# Redesigning a minibinder against a bacterial transcriptional regulator

The target is a bacterial transcriptional regulator, or possibly one domain of it.

Target sequence: MTTVFIAGSINIKNLDRKVKDRIDKVVDQKLDIVVGDADGADTSIQNHLFSKGAGQVTVYCSGASARNNVGDWPQTNVEPPFTPGTRAFFTAKDIEMAKVADYGLMVWDAKSTGTLSNVIELLNRKKKSVVFVNKEKDFKTVGDVEQLIHLVACMSDHAKRKAEEKIDLSEKINALRQTSMFA

Starting binder, 67 residues: MRRNIKERYEEFISRFSDFDPDDVRLLTDFFNDNDPDLTTFDDVRAFFTVFGLDDDFFDRLRDFYDA

Predicted complex (target, then binder):
């Protein structure tokens, strides 16, 4: 049973038609879906899943209560052993979704480090993602570190510097290179 | 004994050359990354679905495997 982790950038409020069409295919094939509870892309994804009548959805949240669960789907409450308000606390639900999913389907504004971290976490687990880059209106496959580098090339210099500051992007890429040499 | 799905796939792509090279590369990586003894056609269809690979490619591969 294939599970798809569907997520995206908090600043994306409206899903492109190409994204909706891809989600429709996932639903039509009866694949399992894990999705977060955040505003932005998570809510837009949930709204689309609800309008499609999707039933194989699990909503993940940090803590006891999901902020958004439009379809009243089953919920997984992730209780991280980190201080609330930290990056580690907020990313714990995303790490759990990357752990249980087989593939990622990401909607990305070419800036968000949260969405980029999802892609990297999946790669660390030897799992492929497809990433819709909103400004390019096209999907990019990320199945290895070289494809991740090509994805990062979509970012402005400013966005890359922010990603370096927030998630140590160069270090994560180097770690993936070392792992791929031994796979 | 029937060849596993990866071995049939390799035979399939050796006989036919009219496929998108990017799709062939992606699907070849899929079969290299997954245990061929545990991989089903449902797994392959799910991969095609998520990554947007050509439905005609999947149908032809399935038909070749079943032949």
């Amino acid at each position: 049973m294939t599970t798809v982790f569907i997520a995206g950038s908090i600043n994306i409020k409206n899903l492109d038609r190409k994204v909706k069409d891809r989600i429709d295919k996932v639903v039509d094939q009866k694949l399992d879906i894990v999705v977060g509870d955040a505003d932005g892309a998570d809510t837009s994804i949930q709204n689309h899943l609800f309008s499609k009548g999707a039933g194989q959805v699990t909503v993940y949240c940090s803590g006891a209560s999901a902020r958004n669960n439009v379809g009243d789907w089953p919920q997984t409450n992730v209780e991280p052993p980190f201080t609330p308000g930290t990056r580690a606390f907020f990313t714990a639900k995303d790490i759990e979704m990357a752990k249980v999913a087989d593939y990622g389907l990401m909607v990305w504004d070419a800036k968000s480090t949260g969405t980029l971290s999802n892609v990297i976490e999946l790669l660390n687990r030897k799992k492929k993602s497809v990433v819709f880059v909103n400004k390019e209106k096209d999907f990019k496959t990320v199945g290895d570190v070289e494809q991740l580098i090509h994805l990062v090339a979509c970012m402005s210099d400013h966005a890359k510097r922010k990603a370096e500051e927030k998630i140590d992007l160069s270090e994560k890429i180097n770690a993936l290179r070392q792992t791929s040499m031994f796979a | 004994m029937r060849r596993n799905i990866k071995e049939r796939y390799e035979e399939f792509i050796s006989r036919f050359s009219d496929f998108d090279p990017d799709d062939v590369r992606l699907l070849t990586d899929f079969f290299n990354d997954n245990d061929p003894d545990l991989t089903t056609f449902d797994d392959v269809r799910a991969f095609f679905t998520v990554f947007g690979l050509d439905d005609d490619f999947f149908d032809r591969l399935r038909d070749f495997y079943d032949a």

The site on the target includes helix residues R22, K25, V26 and Q29, strand residues V4, Y103, S129, V130 and T141, and loop residues T2, L31 and K128. The binder meets it with helices 2 and 3. All structures and outcomes here are computed, and none is measured. Each mutant changes the current lead, initially the starting binder, and is compared with it.

## 1. F30Q

Binder F30, in helix 2, only grazes target Y103 and K128. With F30Q, the complex is predicted to form about as readily. Glutamine hydrogen-bonds to both residues and rests against K128, perhaps only repaying the cost of shedding its water. The lead stands.

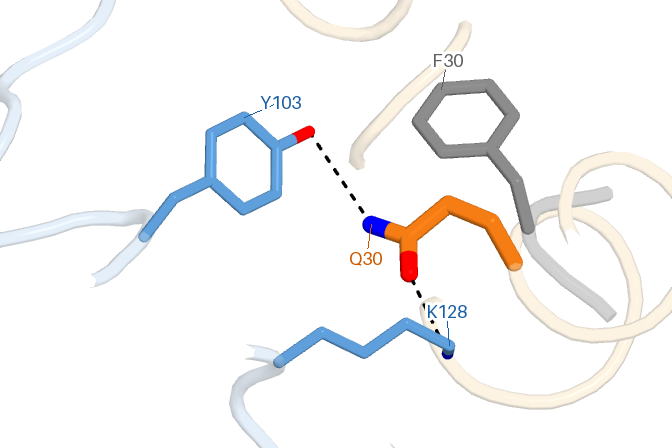
F30Q beside target Y103 and K128, with the old side chain gray, the new one orange and target residues blue. The close-ups each come from a single predicted structure, whose polar contacts are dashed; some don't hold up in repeat predictions, and the text doesn't count them.

## 2. L26Q/V50F

Binder L26, in helix 2, lies against target K128 and T141. V50, in helix 3, contacts target Y103 and makes a backbone hydrogen bond to R22. The modeled pair appears to impair binding severely, and no reliable pose emerges. Phenylalanine may crowd the site, or glutamine may be a poor substitute for leucine's nonpolar surface.

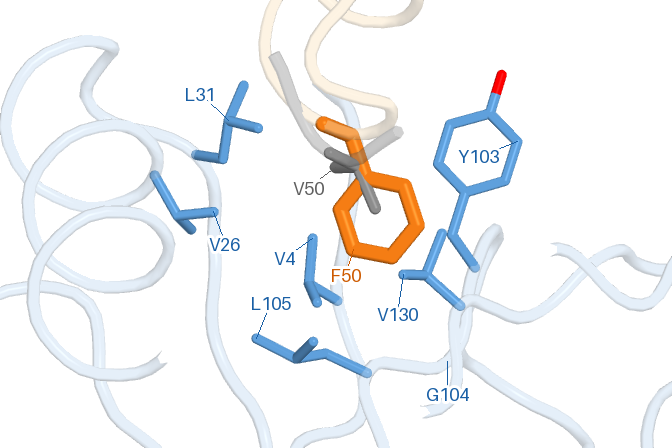
V50F among target V4, V26, L31, Y103, G104, L105 and V130.

## 3. D33K/F51A

Binder D33, in helix 2, forms a salt bridge with target K128. F51, in helix 3, nestles among target Y103, K128, S129, V130 and T141. Should the binder carry D33K/F51A, its predicted affinity falls sharply. K33 pairs with target D144 but sits near the like-charged K128, while A51 shows only a backbone hydrogen bond to target R22. Losing the ring's packing is a plausible cause, though neither change is isolated.

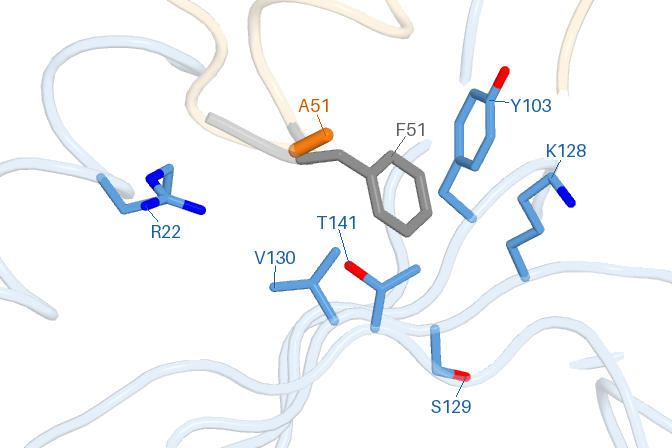
F51A with target R22, Y103, K128, S129, V130 and T141.

## 4. F30M

This change returns to binder F30, at the fringe of target Y103 and K128. With F30M, the computed interaction is essentially undisturbed. Methionine brushes the same residues just as lightly, suggesting that the ring contributes little. The lead is unchanged.

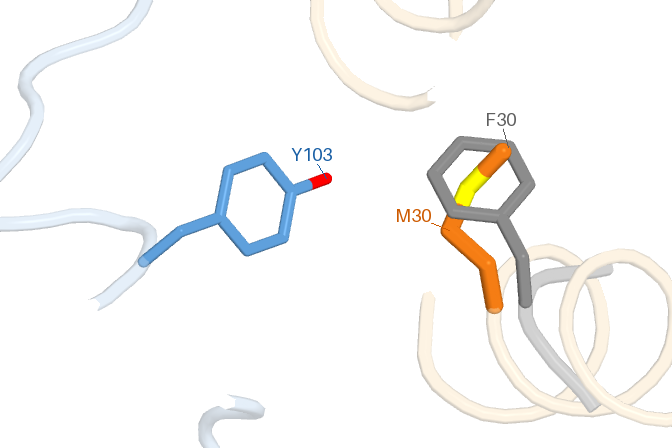
F30M near target Y103.

## 5. F51E/G52S

Binder F51 covers the target patch around Y103 and V130, and G52, in the following loop, skims target R22. Predicted binding for F51E/G52S shows a large loss relative to the current lead. The binder finds no dependable placement. Burying a carboxylate in place of a ring is probably costly, and serine may also restrict a turn that glycine allows.

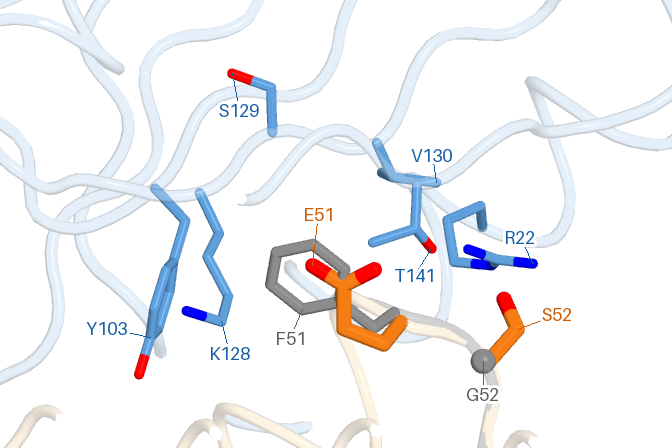
F51E/G52S laid onto the earlier pose, with target R22, Y103, K128, S129, V130 and T141.

## 6. R45Y/T49Y

In helix 3, binder R45 leans on target Q29, and T49 fits against target K25, V26 and Q29. Upon R45Y/T49Y, the modeled complex forms far less readily. Its pose is too uncertain to assign contacts. Two rigid rings one turn apart may be too bulky for the target's helix.

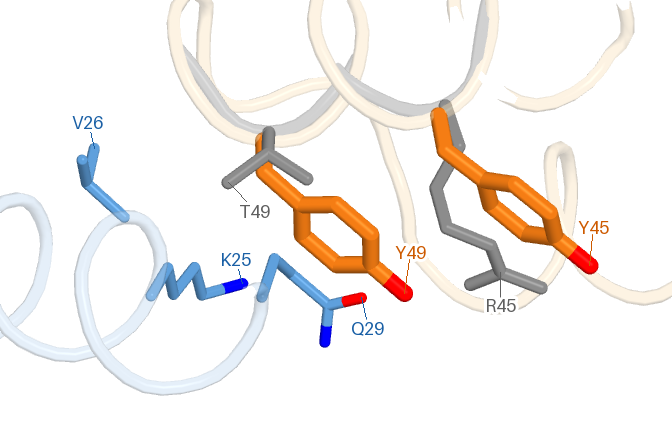
R45Y/T49Y facing target K25, V26 and Q29.

## 7. D29S

Binder D29, in helix 2, sits close to another negative charge, target D144. If the binder undergoes D29S, the complex is expected to form more readily. Serine hydrogen-bonds to target K128, so the gain likely comes from removing repulsion while supplying a small polar partner. This mutant becomes the current lead.

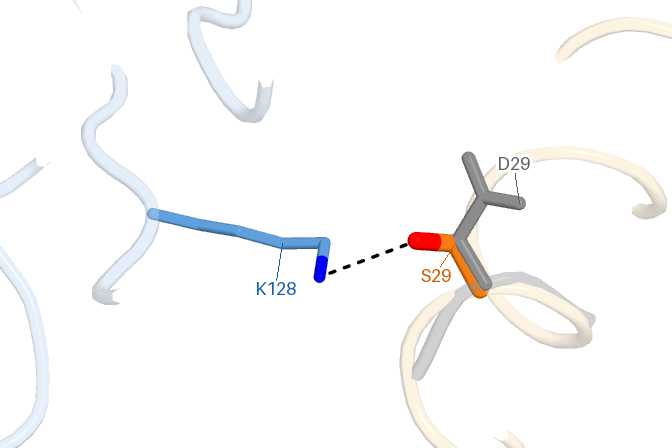
D29S beside target K128.

## 8. R45K/V50P

Binder R45 contacts target Q29. In the current lead, V50 touches target V4 and Y103 and keeps its backbone bond to R22. Modeling R45K/V50P points to badly impaired binding, with no trustworthy pose. Proline lacks the amide hydrogen that a helix uses and could distort helix 3, although lysine may share the blame.

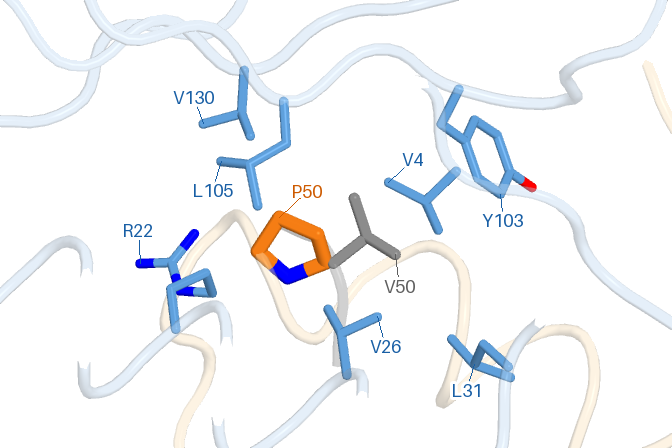
V50P laid onto the earlier pose, with target V4, R22, V26, L31, Y103, L105 and V130.

## 9. F41M/A67S

Neither binder F41, in helix 3, nor the terminal A67 makes steady contact with the target. With F41M/A67S, predicted affinity rises. The new residues also stay clear of the target, so contacts do not explain the gain, and neither change can be credited alone. Both are carried forward with D29S.

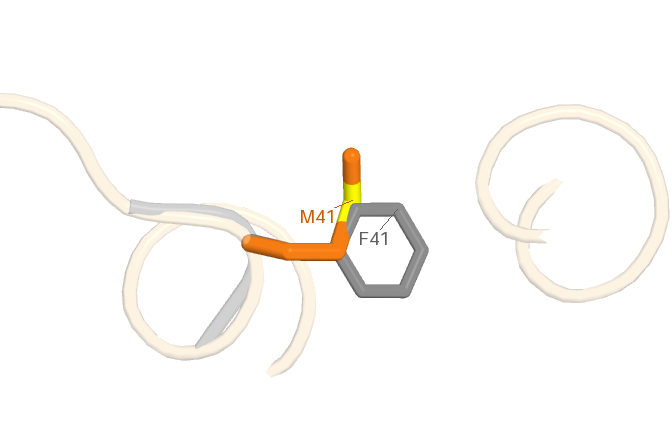
F41M, with no target residue close enough to draw.

## 10. D33P

Binder D33 supplies the salt bridge to target K128. Due to D33P, the computed interaction is undermined. Proline makes no steady contact, binder L26 and S29 both lose target K128, and binder V50 loses target V4. Losses this widespread suggest that proline disturbs helix 2 and shifts the binder.

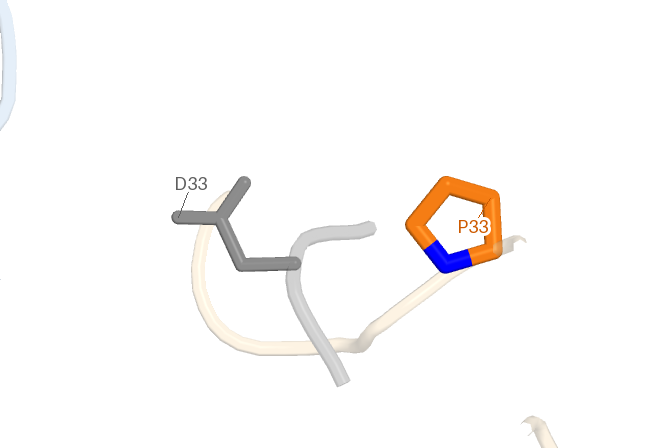
D33P, with the old binder laid onto the new pose and no target residue close enough to draw.

## 11. R8A/D33A

Binder R8, in helix 1, has no lasting target contact, while D33 pairs with target K128. Predicted binding for R8A/D33A is roughly at parity with the current lead, which stays. A8 remains out of contact and A33 hardly reaches K128. The salt bridge therefore seems dispensable, and the trouble with proline more likely lies in the backbone.

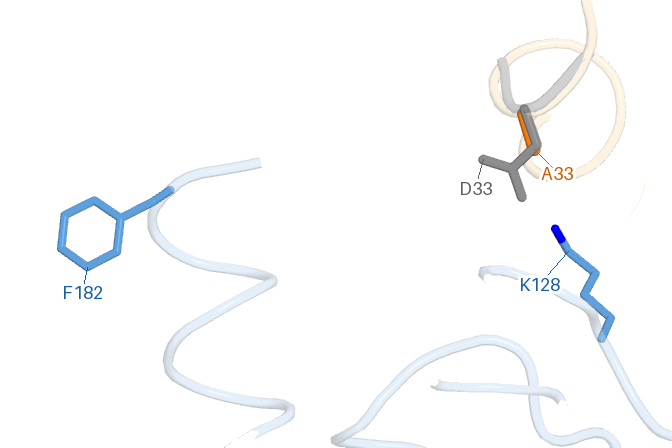
D33A with target K128 and F182.

## 12. F51W

Binder F51 sits against target Y103, K128, S129, V130 and T141. Upon F51W, the complex is predicted to form less readily. Tryptophan keeps those neighbors and hydrogen-bonds to target T141 and, through its backbone, R22. Binder T49 gains target L31, but binder L26 and F47 lose target K128, and V50 loses target V4. The larger ring probably pushes the surrounding interface out of register.

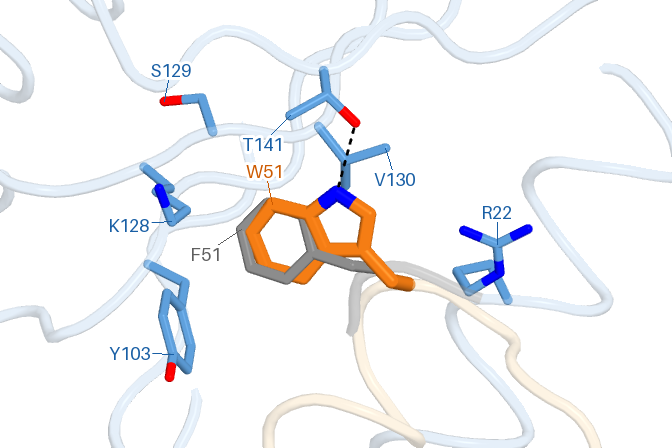
F51W with target R22, Y103, K128, S129, V130 and T141.

## 13. F30L/R45Y

Binder F30 lightly touches target Y103 and K128, and R45 rests on target Q29. If the binder undergoes F30L/R45Y, the complex is expected to form much less readily. L30 stays peripheral and Y45 both contacts and hydrogen-bonds to Q29, but binder S29 loses its bond to target K128. Position 30 tolerates glutamine and methionine, so tyrosine is the likelier cause, though the contacts hardly explain so large a drop.

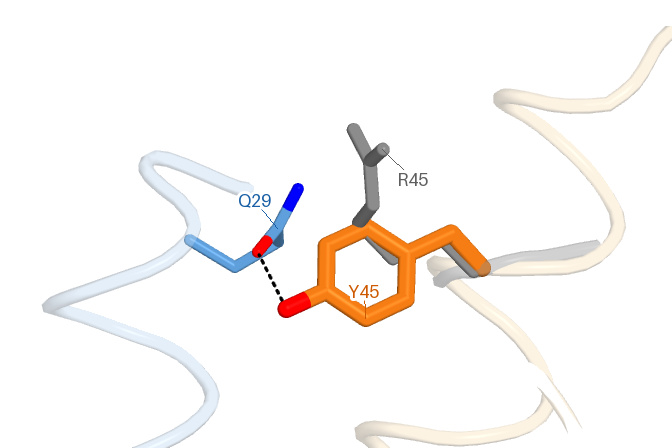
R45Y beside target Q29.

## 14. D18E

Binder D18 lies in a loop, without steady target contact. The modeled D18E appears to leave binding unaffected. Glutamate keeps the charge and likewise stays off the target, which probably explains the indifference. The lead stands.

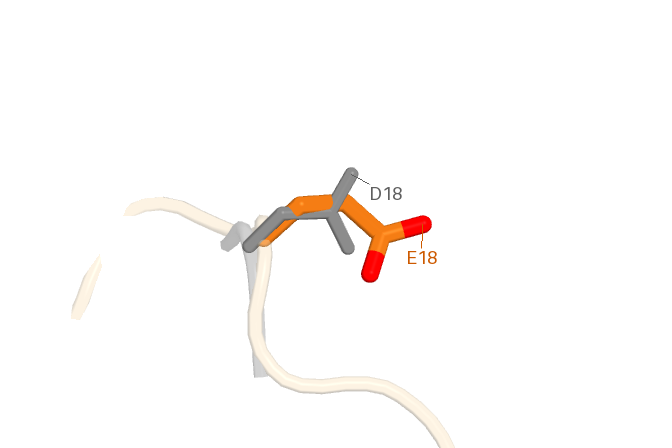
D18E, with no target residue near enough to show.

## 15. F19L/T49V

Binder F19 is a loop residue off the interface, while T49 meets target K25, V26 and Q29. Should the binder carry F19L/T49V, its predicted affinity holds about steady. L19 stays off the target and V49 preserves threonine's contacts, suggesting that a compact, branched shape matters more than the hydroxyl. Neither change is kept.

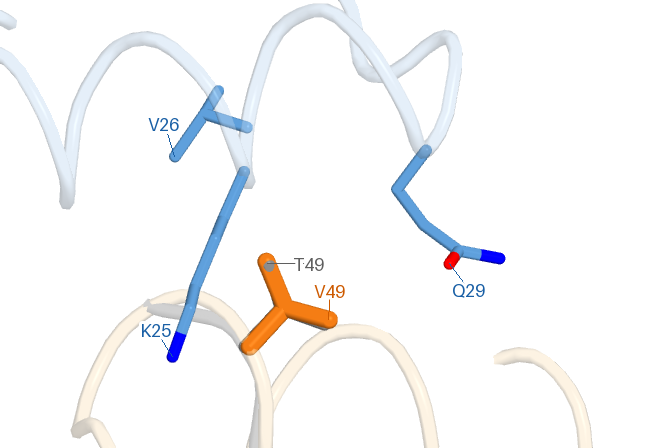
T49V against target K25, V26 and Q29.

## 16. N34R

Binder N34, in the loop after helix 2, has no stable target partner. With N34R, the computed interaction is largely undisturbed. Arginine just reaches target Y103, apparently too lightly to matter, and the lead stays.

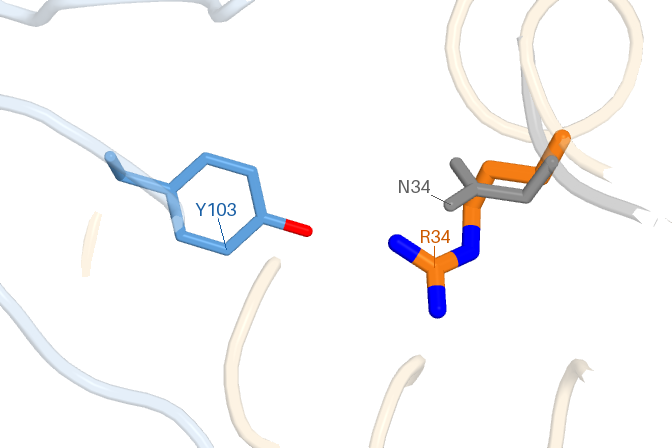
N34R near target Y103.

## The final design and what the target favors

The best design is D29S/F41M/A67S, with a confidently modeled interface and far better predicted binding than the start.

Final sequence: MRRNIKERYEEFISRFSDFDPDDVRLLTSFFNDNDPDLTTMDDVRAFFTVFGLDDDFFDRLRDFYDS

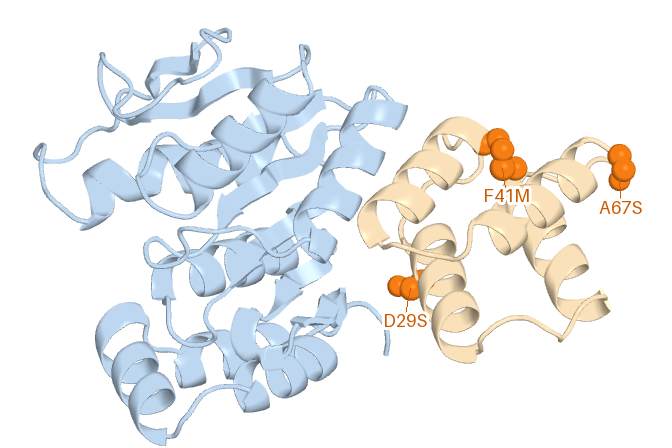
The final complex, with the target pale blue, the binder pale orange and the changed side chains as orange spheres.

Binder helix 3 carries most of the interface, and the predictions favor keeping its fit. Phenylalanine suits position 51, against target Y103, K128, S129, V130 and T141, where even tryptophan does worse. Compact side chains suit the positions before it: valine at 50, by target V4 and Y103, and threonine or valine at 49, along the target's helix. Arginine is the safest choice at 45, although it is never changed alone. Binder A46, on target T2 and L31, and F47, on target Y103 and K128, go untested.

On helix 2, the predictions favor a small, neutral hydrogen-bonding residue at 29, facing target K128, over an acid near target D144. L26 is best retained, on limited evidence. Positions 30 and 34 tolerate change, and the salt bridge from 33 appears optional.

The predictions disfavor proline at 33 and, from paired changes only, tyrosine at 45 or 49, phenylalanine or proline at 50, and alanine or glutamate at 51. An added hydrogen bond does not by itself improve predicted binding, especially when neighboring contacts are lost.